The target was the bacterial PanD regulatory factor, with this sequence: MDITIVQAKPVDAEDILLLQQMAYQSEALLYQDDSIPALQQTLESLRAQFTNTLLLKASLAEGRIVGSVRGHVVGNTCHVGRLIVHPNFQRRGIGSDLLNALERQFPDITRFELFTGHKSAGNLRLYRRHGYQEYRREPIHAGLTMIYLEKHQTRT

The starting design was a 90-residue minibinder: MKLSEEEKKEIISLVEENYGSAENLDDLAEKIVSSIKGNKELIELLFEMVKESGAQSGEAQKIIEKDIEKADEEELKKIAKILAFFLYMP

Predicted complex (target, then binder):
């Protein structure tokens, strides 16, 4: 299976939004929250993100988008978000490849930062394998603890 | 109460406008609160958006169930942070 990872463009927004909605169905079940805000992002808001956010897409040879990741920079930190992989294509290294590709786009950044829920075990294992370390936990309610992770890198 | 698509777009757009300049989730929540402070309609949209997300228990639920006019700035920040977390959770 050949996967190509490149920068996404605004024309990809509708396909990425559909992928996002599909990928977050399992998160909705984990947190017992049928209406999680990630399922609520509009097409217009996603298109607007392209202005200050780098989006990458993972595509099959025929062009079907099966994965995506986002990053935006504030100061010396790249904030990583929305690392998503189509359910039928998970556990094939696509998420790892997307994260690696995103990080390579920011060789001068000294810090990558992200957050996830405590029940997102697969994401936590992936980030830890990539050198991310938890630096903060914040209990929100009985079903959700926010976990914050960071990775430092040397610019040269 | 169920939000219309236009109401959801309004509050989501406000969060998105602040996301790109925020240093972290706490900073984002503070920027959101600063943007809506004094605007009762936007504060109501924020509460309804988080309420629709199905917060099941805990401090967030207690804040959401209060009279919206009684929520202080720190409570608004907590609610805004929950919305931002789910909008940007990987």
């Amino acid at each position: 299976m050949d996967i190509t990872i490149v920068q996404a463009k605004p024309v990809d927004a509708e396909d990425i939004l559909l992928l996002q909605q599909m990928a977050y169905q399992s998160e909705a079940l984990l947190y017992q929250d049928d209406s999680i805000p990630a399922l609520q992002q509009t097409l217009e808001s996603l298109r607007a993100q392209f202005t200050n956010t780098l989006l990458l897409k993972a595509s099959l040879a025929e062009g079907r988008i099966v994965g995506s990741v986002r990053g935006h920079v504030v100061g010396n930190t790249c904030h990583v978000g929305r690392l998503i992989v189509h359910p039928n294509f998970q556990r094939r290294g696509i998420g790892s490849d997307l994260l690696n590709a995103l990080e390579r786009q920011f060789p001068d950044i000294t810090r990558f930062e992200l957050f996830t829920g405590h029940k997102s075990a697969g994401n936590l294992r992936l980030y830890r394998r990539h050198g991310y370390q938890e630096y903060r936990r914040e209990p929100i309610h009985a079903g959700l603890t926010m976990i914050y992770l960071e990775k430092h890198q040397t610019r040269t | 109460m169920k939000l219309s698509e236009e109401e959801k777009k309004e509050i989501i757009s406000l969060v998105e406008e602040n996301y790109g300049s925020a240093e972290n989730l706490d900073d984002l929540a503070e920027k959101i609160v600063s943007s809506i402070k004094g605007n009762k309609e936007l504060i109501e949209l924020l509460f309804e958006m988080v309420k629709e997300s199905g917060a099941q228990s805990g401090e967030a639920q207690k804040i959401i169930e209060k009279d919206i006019e009684k929520a202080d700035e720190e409570e608004l920040k907590k609610i805004a942070k929950i919305l931002a977390f789910f909008l940007y959770m990987p």

The target's site spanned helices bearing Glu27, Leu39, Ser45 and Tyr127, strands bearing Phe115, Arg136 and Met146, and loops bearing Gln41 and Arg82. All structures and outcomes here were computed by a structural model and remain unverified by measurement. Each step applied several edits to the working design, the best binder so far.

The first step was I12V+Y19F+S21T+L87Y. Binder Ile12 lay against the target's Gln40, Tyr19 against His72 and Ser21 near Val74, while Leu87 met Pro37 and Arg82. Predicted binding fell sharply relative to the starting design, which was retained. The model could not place the variant reliably, so the contacts offered no explanation.

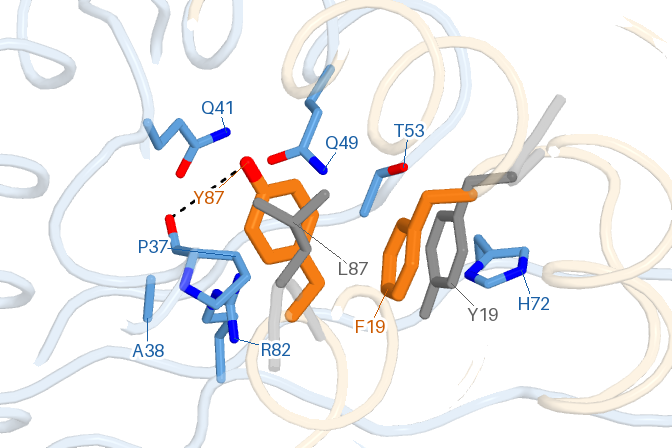
L87Y and Y19F near the target's Pro37, His72 and Arg82, with old side chains gray, new ones orange and target residues blue. Each close-up shows one of several predicted models, with close polar atoms joined by dashes; the description keeps to bonds found in a majority of the models.

Next came L76I+F86L+P90A. Binder Leu76 had no lasting contact, Phe86 touched the target's Pro37 and Leu144, and the terminal Pro90 rested on Phe115 and Tyr127, hydrogen-bonding to Asn123. These edits greatly improved predicted binding, and the variant became the working design. Leu86 kept only Pro37, but the backbone of Ala90 hydrogen-bonded to the target's Phe115 backbone and to Thr116, Asn123 and Tyr127. Proline lacks an amide hydrogen, so supplying one on a small residue plausibly helped, although the edits were not tested separately.

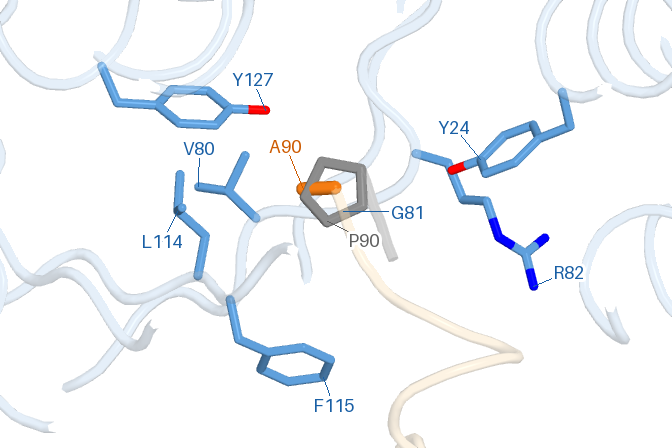
P90A beside the target's Gly81, Phe115 and Tyr127.

In E5K+K9E+E16Q+M89K, binder Glu5 had no regular partner, Lys9 grazed the target's Thr42, Glu16 hydrogen-bonded to Ser45, and Met89 met Tyr24, Tyr31 and Thr116. The predicted outcome for engagement was an improvement, and all these edits were carried forward. Binder Lys89 formed a salt bridge with the target's Glu27 and a backbone hydrogen bond with Arg82. Gln16, whose amide can both donate and accept, hydrogen-bonded to Gln41 and Ser45, and Glu9 settled against Thr42. These gains may have outweighed the like charges now paired, Glu9 with target Glu44 and Lys89 with target Arg82.

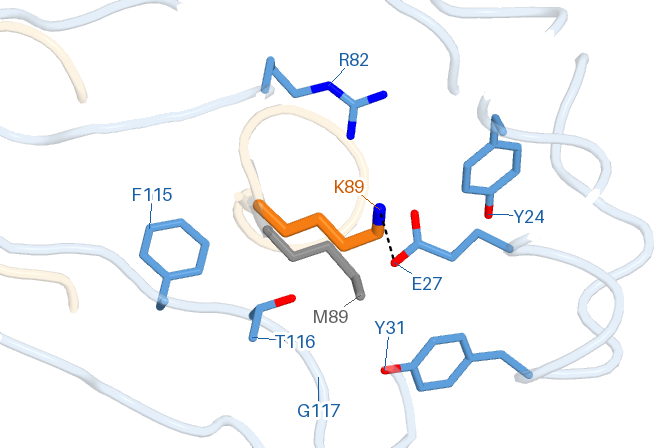
M89K among the target's Glu27, Arg82 and Phe115.

The following step was E52D+A84V+F85W+Y88G. Binder Phe85 sat among the target's Tyr31, Thr116, Gly117, Leu144 and Met146; Ala84 and Tyr88 made glancing contacts, including with Phe115, and Glu52 made none consistently. The complex was predicted to form far less readily, and the working design stood. No dependable placement emerged. Tryptophan may have overfilled the space, or glycine loosened the binder's last helix.

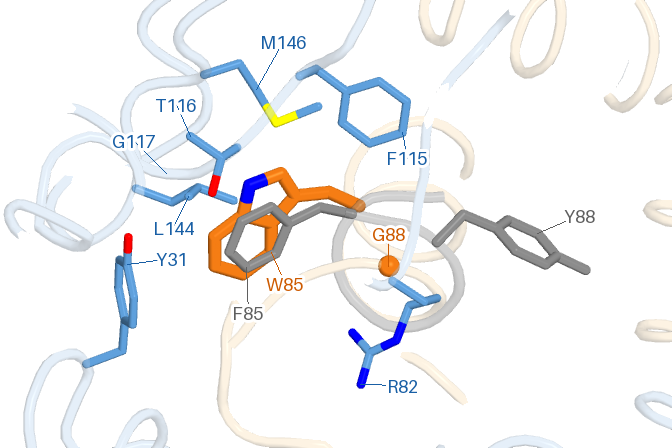
F85W and Y88G overlaid on the earlier pose, near the target's Tyr31, Phe115 and Met146.

Q16K+S57P+K89L changed binder Gln16, bonded to the target's Gln41 and Ser45, Ser57, at the edge of His141, and Lys89, paired with Glu27. The set was predicted to weaken the interaction severely and was dropped. The binder's position became uncertain. Leucine cannot form a salt bridge, one possible cause alongside the loss of the glutamine amide.

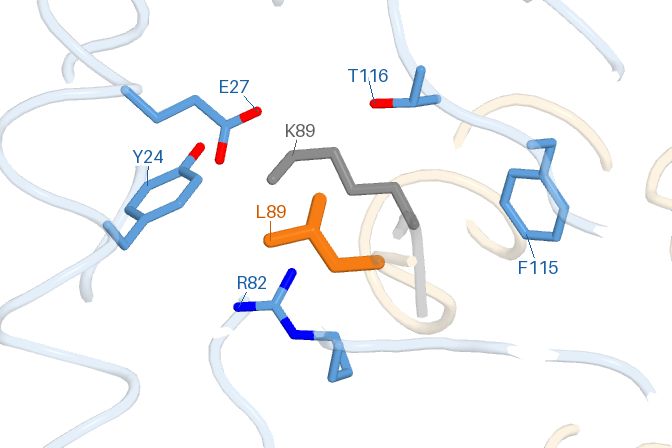
K89L overlaid on the earlier pose, beside the target's Glu27 and Arg82.

E52Q+L83I+Y88F involved binder Glu52, without a stable partner, Leu83, brushing the target's Leu39, and Tyr88, loosely near Gln41, Arg82 and Phe115. Predicted affinity was essentially unaltered, and the working design was kept. The contacts also stayed the same, suggesting that these peripheral positions accepted close substitutes and that the tyrosine hydroxyl mattered little.

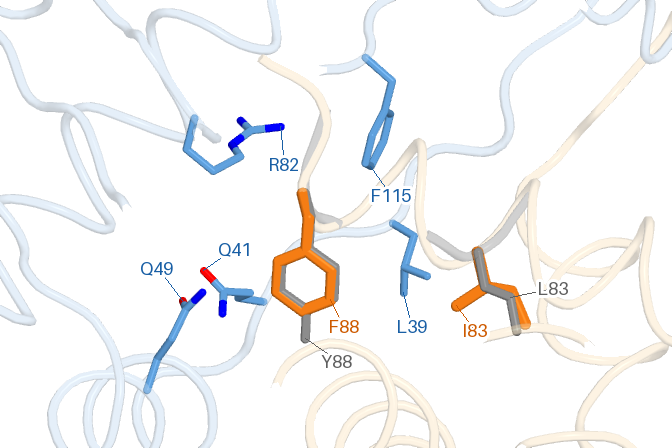
Y88F and L83I near the target's Leu39, Arg82 and Phe115.

Then came I79L+F85S+Y88K+A90Q. Binder Ile79 had no persistent contact, Phe85 lay against the target's Tyr31 and Met146, Tyr88 skirted Arg82, and Ala90 nestled by Leu114 and Tyr127. Predicted binding dropped steeply, so the edits were discarded. The model found no convincing arrangement. Serine would surrender the ring's nonpolar surface, and glutamine might crowd the terminus.

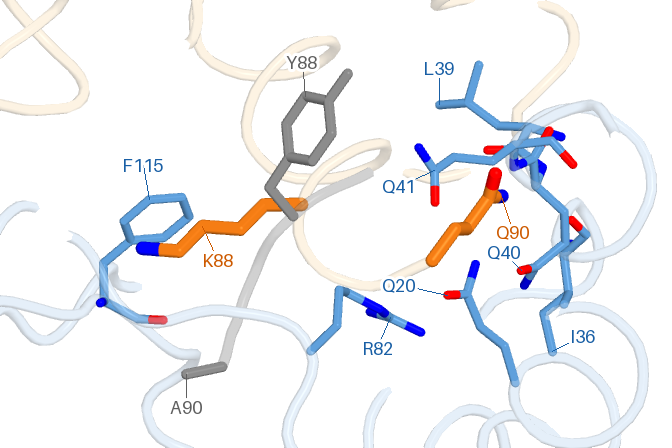
A90Q and Y88K overlaid on the earlier pose, with the target's Leu39, Arg82 and Phe115.

In Q16F+E23D+L87Y, binder Gln16 had bonded to the target's Gln41 and Ser45, Glu23 had skimmed Val74 and His79, and Leu87 had touched Leu39 and Gln41. The combination greatly impaired modelled binding and was not adopted. Binder Asp23 and Tyr87 gained backbone-mediated hydrogen bonds to the target's His79 and Arg82, respectively, but Phe16 merely leaned on Gln49. A ring unable to replace the amide's hydrogen bonds probably suited this polar patch poorly.

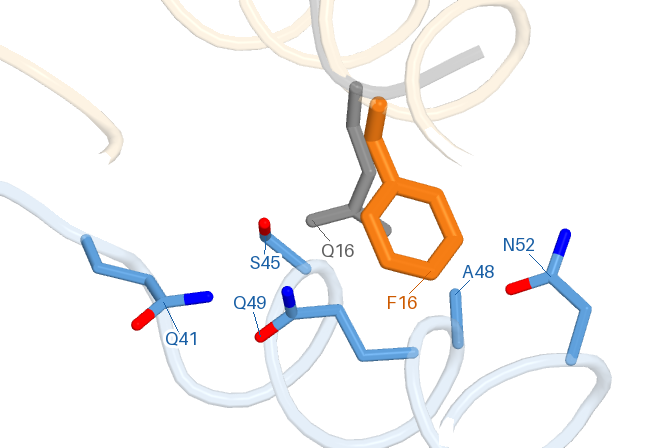
Q16F facing the target's Gln41, Ser45 and Gln49.

E9A+S53Y+Y88F replaced binder Glu9, against the target's Thr42, Ser53, just reaching Ser35 and Leu39, and the loosely engaged Tyr88. The expected outcome was a loss of engagement, and the working design remained. Ala9 no longer held Thr42, Tyr53 made only faint contacts, and Phe88 met Phe115. Because Y88F had been tolerated earlier, the other edits were likelier causes; removing the like charge near target Glu44 brought no net benefit.

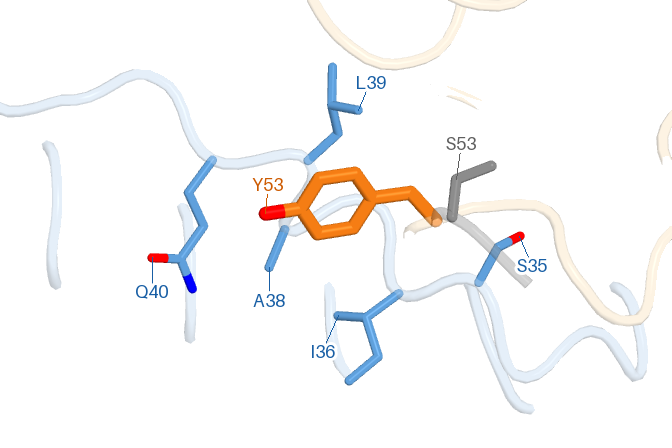
S53Y near the target's Ser35, Ile36 and Gln40.

L25V+E59Q+L83I+L87A followed. Binder Leu25 rested on the target's Phe115 and Tyr148, Glu59 and Leu83 grazed His141 and Leu39, respectively, and Leu87 covered Leu39 and Gln41. The complex was predicted to form less readily, and the variant was set aside. Val25 added target Met146 and Gln59 lay against His141, but Ala87 made only a backbone bond to Arg82. Lost side-chain packing at binder position 87 may have outweighed the gains.

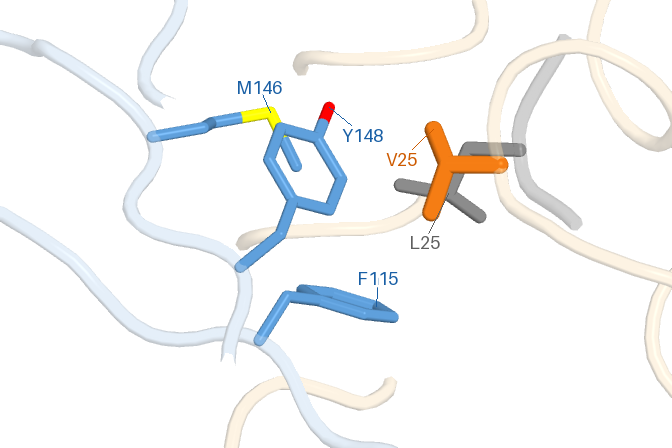
L25V against the target's Phe115, Met146 and Tyr148.

In E52V+K81R+A90V, binder Glu52 had no fixed partner, Lys81 formed a salt bridge with the target's Glu138 close to Arg136, and Ala90 was bonded to Phe115, Asn123 and Tyr127. These edits were predicted to weaken the interaction greatly and were left behind. The complex could not be modelled with confidence. Branched valine may have hindered the terminal backbone's fit, though the bulkier arginine could also have contributed.

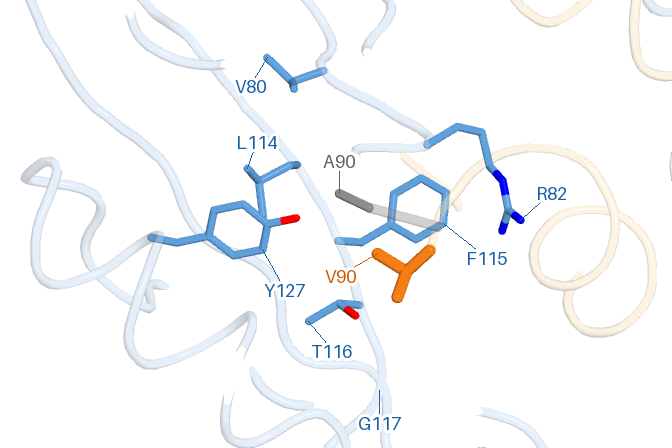
A90V overlaid on the earlier pose, among the target's Leu114, Phe115 and Tyr127.

G20P+S53A+A90K altered binder Gly20, near the target's Asn52, His72 and Val74, Ser53, near Ser35, and Ala90, against Leu114 and Tyr127. Predicted affinity was badly compromised, and the working design held. The binder shifted: Lys90 reached target Glu27 but lost the bonds to Asn123 and Tyr127, and Gln16 let go of Gln41. The long lysine may have displaced the terminus, while proline may have strained the binder's first helix.

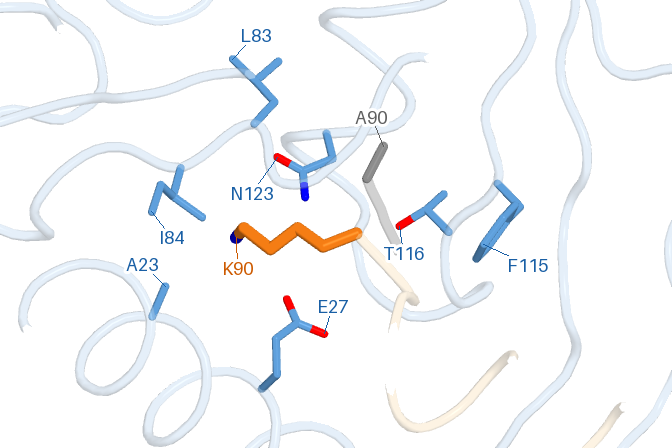
A90K with the target's Glu27, Ile84 and Phe115.

E9K+Q16E+E59L+Y88N restored two starting residues. Binder Glu9 had touched the target's Thr42, Gln16 had bonded to Gln41 and Ser45, and Glu59 and Tyr88 had been marginal. Predicted binding went down, and the edits were not kept. In a shifted pose, Lys9 retained Thr42 and Asn88 met Phe115, while Glu16 turned to Gln49 and a salt bridge with Arg82. That bridge apparently did not repay the lost contacts, though the cause was not isolated.

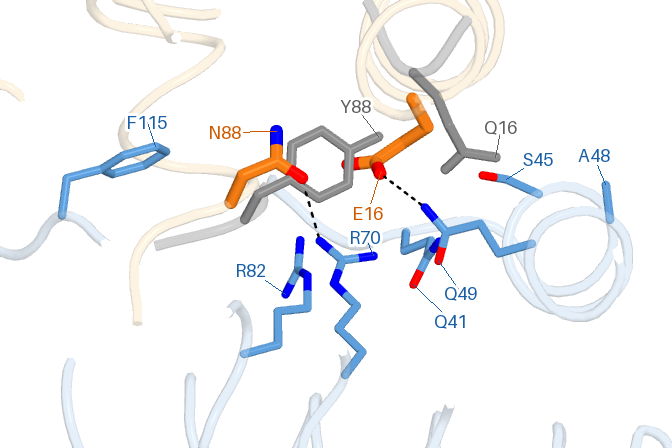
Q16E and Y88N near the target's Ser45, Gln49, Arg82 and Phe115.

Q16T+E23H+S57R+K89L again changed binder Gln16 and Lys89, partners of the target's Ser45 and Glu27, along with Glu23 and Ser57, which scarcely reached His79 and His141. The set severely impaired predicted binding and was rejected. No trustworthy pose resulted. As before, Leu89 arrived with a change at position 16, so their effects could not be separated.

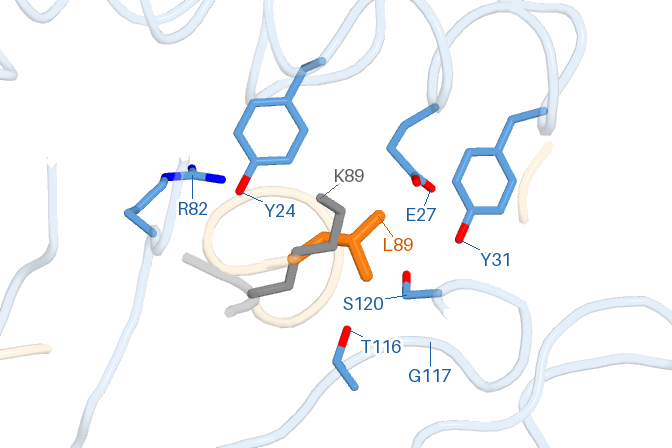
K89L near the target's Tyr24, Glu27 and Arg82.

In G20K+K89R+A90I, binder Gly20 had bordered the target's Asn52, Lys89 had paired with Glu27, and Ala90 had bonded to Phe115, Asn123 and Tyr127. The predicted result was a loss, leaving the working design in place. The pose moved, and Lys20 met Asn52. Arg89 lay against Tyr31 and Ile36 without the salt bridge, while Ile90 packed more widely but lost Asn123. Extra bulk seemed a poor exchange for these polar contacts.

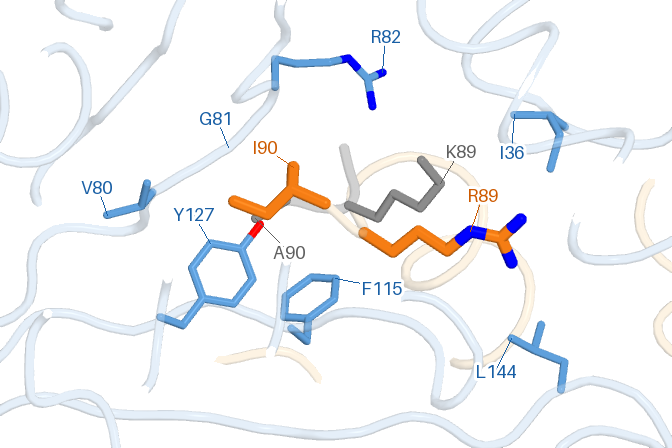
A90I and K89R among the target's Ile36, Arg82, Phe115 and Tyr127.

The best design overall combined L76I+F86L+P90A with E5K+K9E+E16Q+M89K. It had a confidently modelled interface and was predicted to bind far better than the start: MKLSKEEKEEIISLVQENYGSAENLDDLAEKIVSSIKGNKELIELLFEMVKESGAQSGEAQKIIEKDIEKADEEEIKKIAKILAFLLYKA

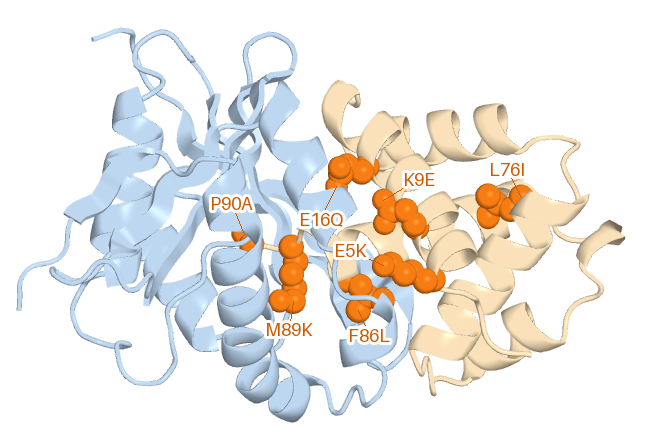
The final complex, with the target pale blue, the binder pale orange and side chains differing from the start as orange spheres.

The predictions favored a binder anchored through its C-terminal end: a small alanine at position 90, with its backbone free to bond to the target's Phe115, Asn123 and Tyr127, and lysine at 89 facing Glu27. They also favored phenylalanine at 85 against the target's Tyr31, Leu144 and Met146, leucines at 86 and 87 over Leu39, and a neutral amide at 16 for Gln41 and Ser45. Binder Tyr19 and Leu25 supplied packing around target Phe115, while Asp26 and Lys81 paired with Arg136 and Glu138. Conservative changes at binder positions 52, 83 and 88 could be tolerated. Since edits always came in groups, the cautions are inferences: avoid proline or larger side chains at 90, resizing Phe85, and giving up the polar contacts of Gln16 and Lys89.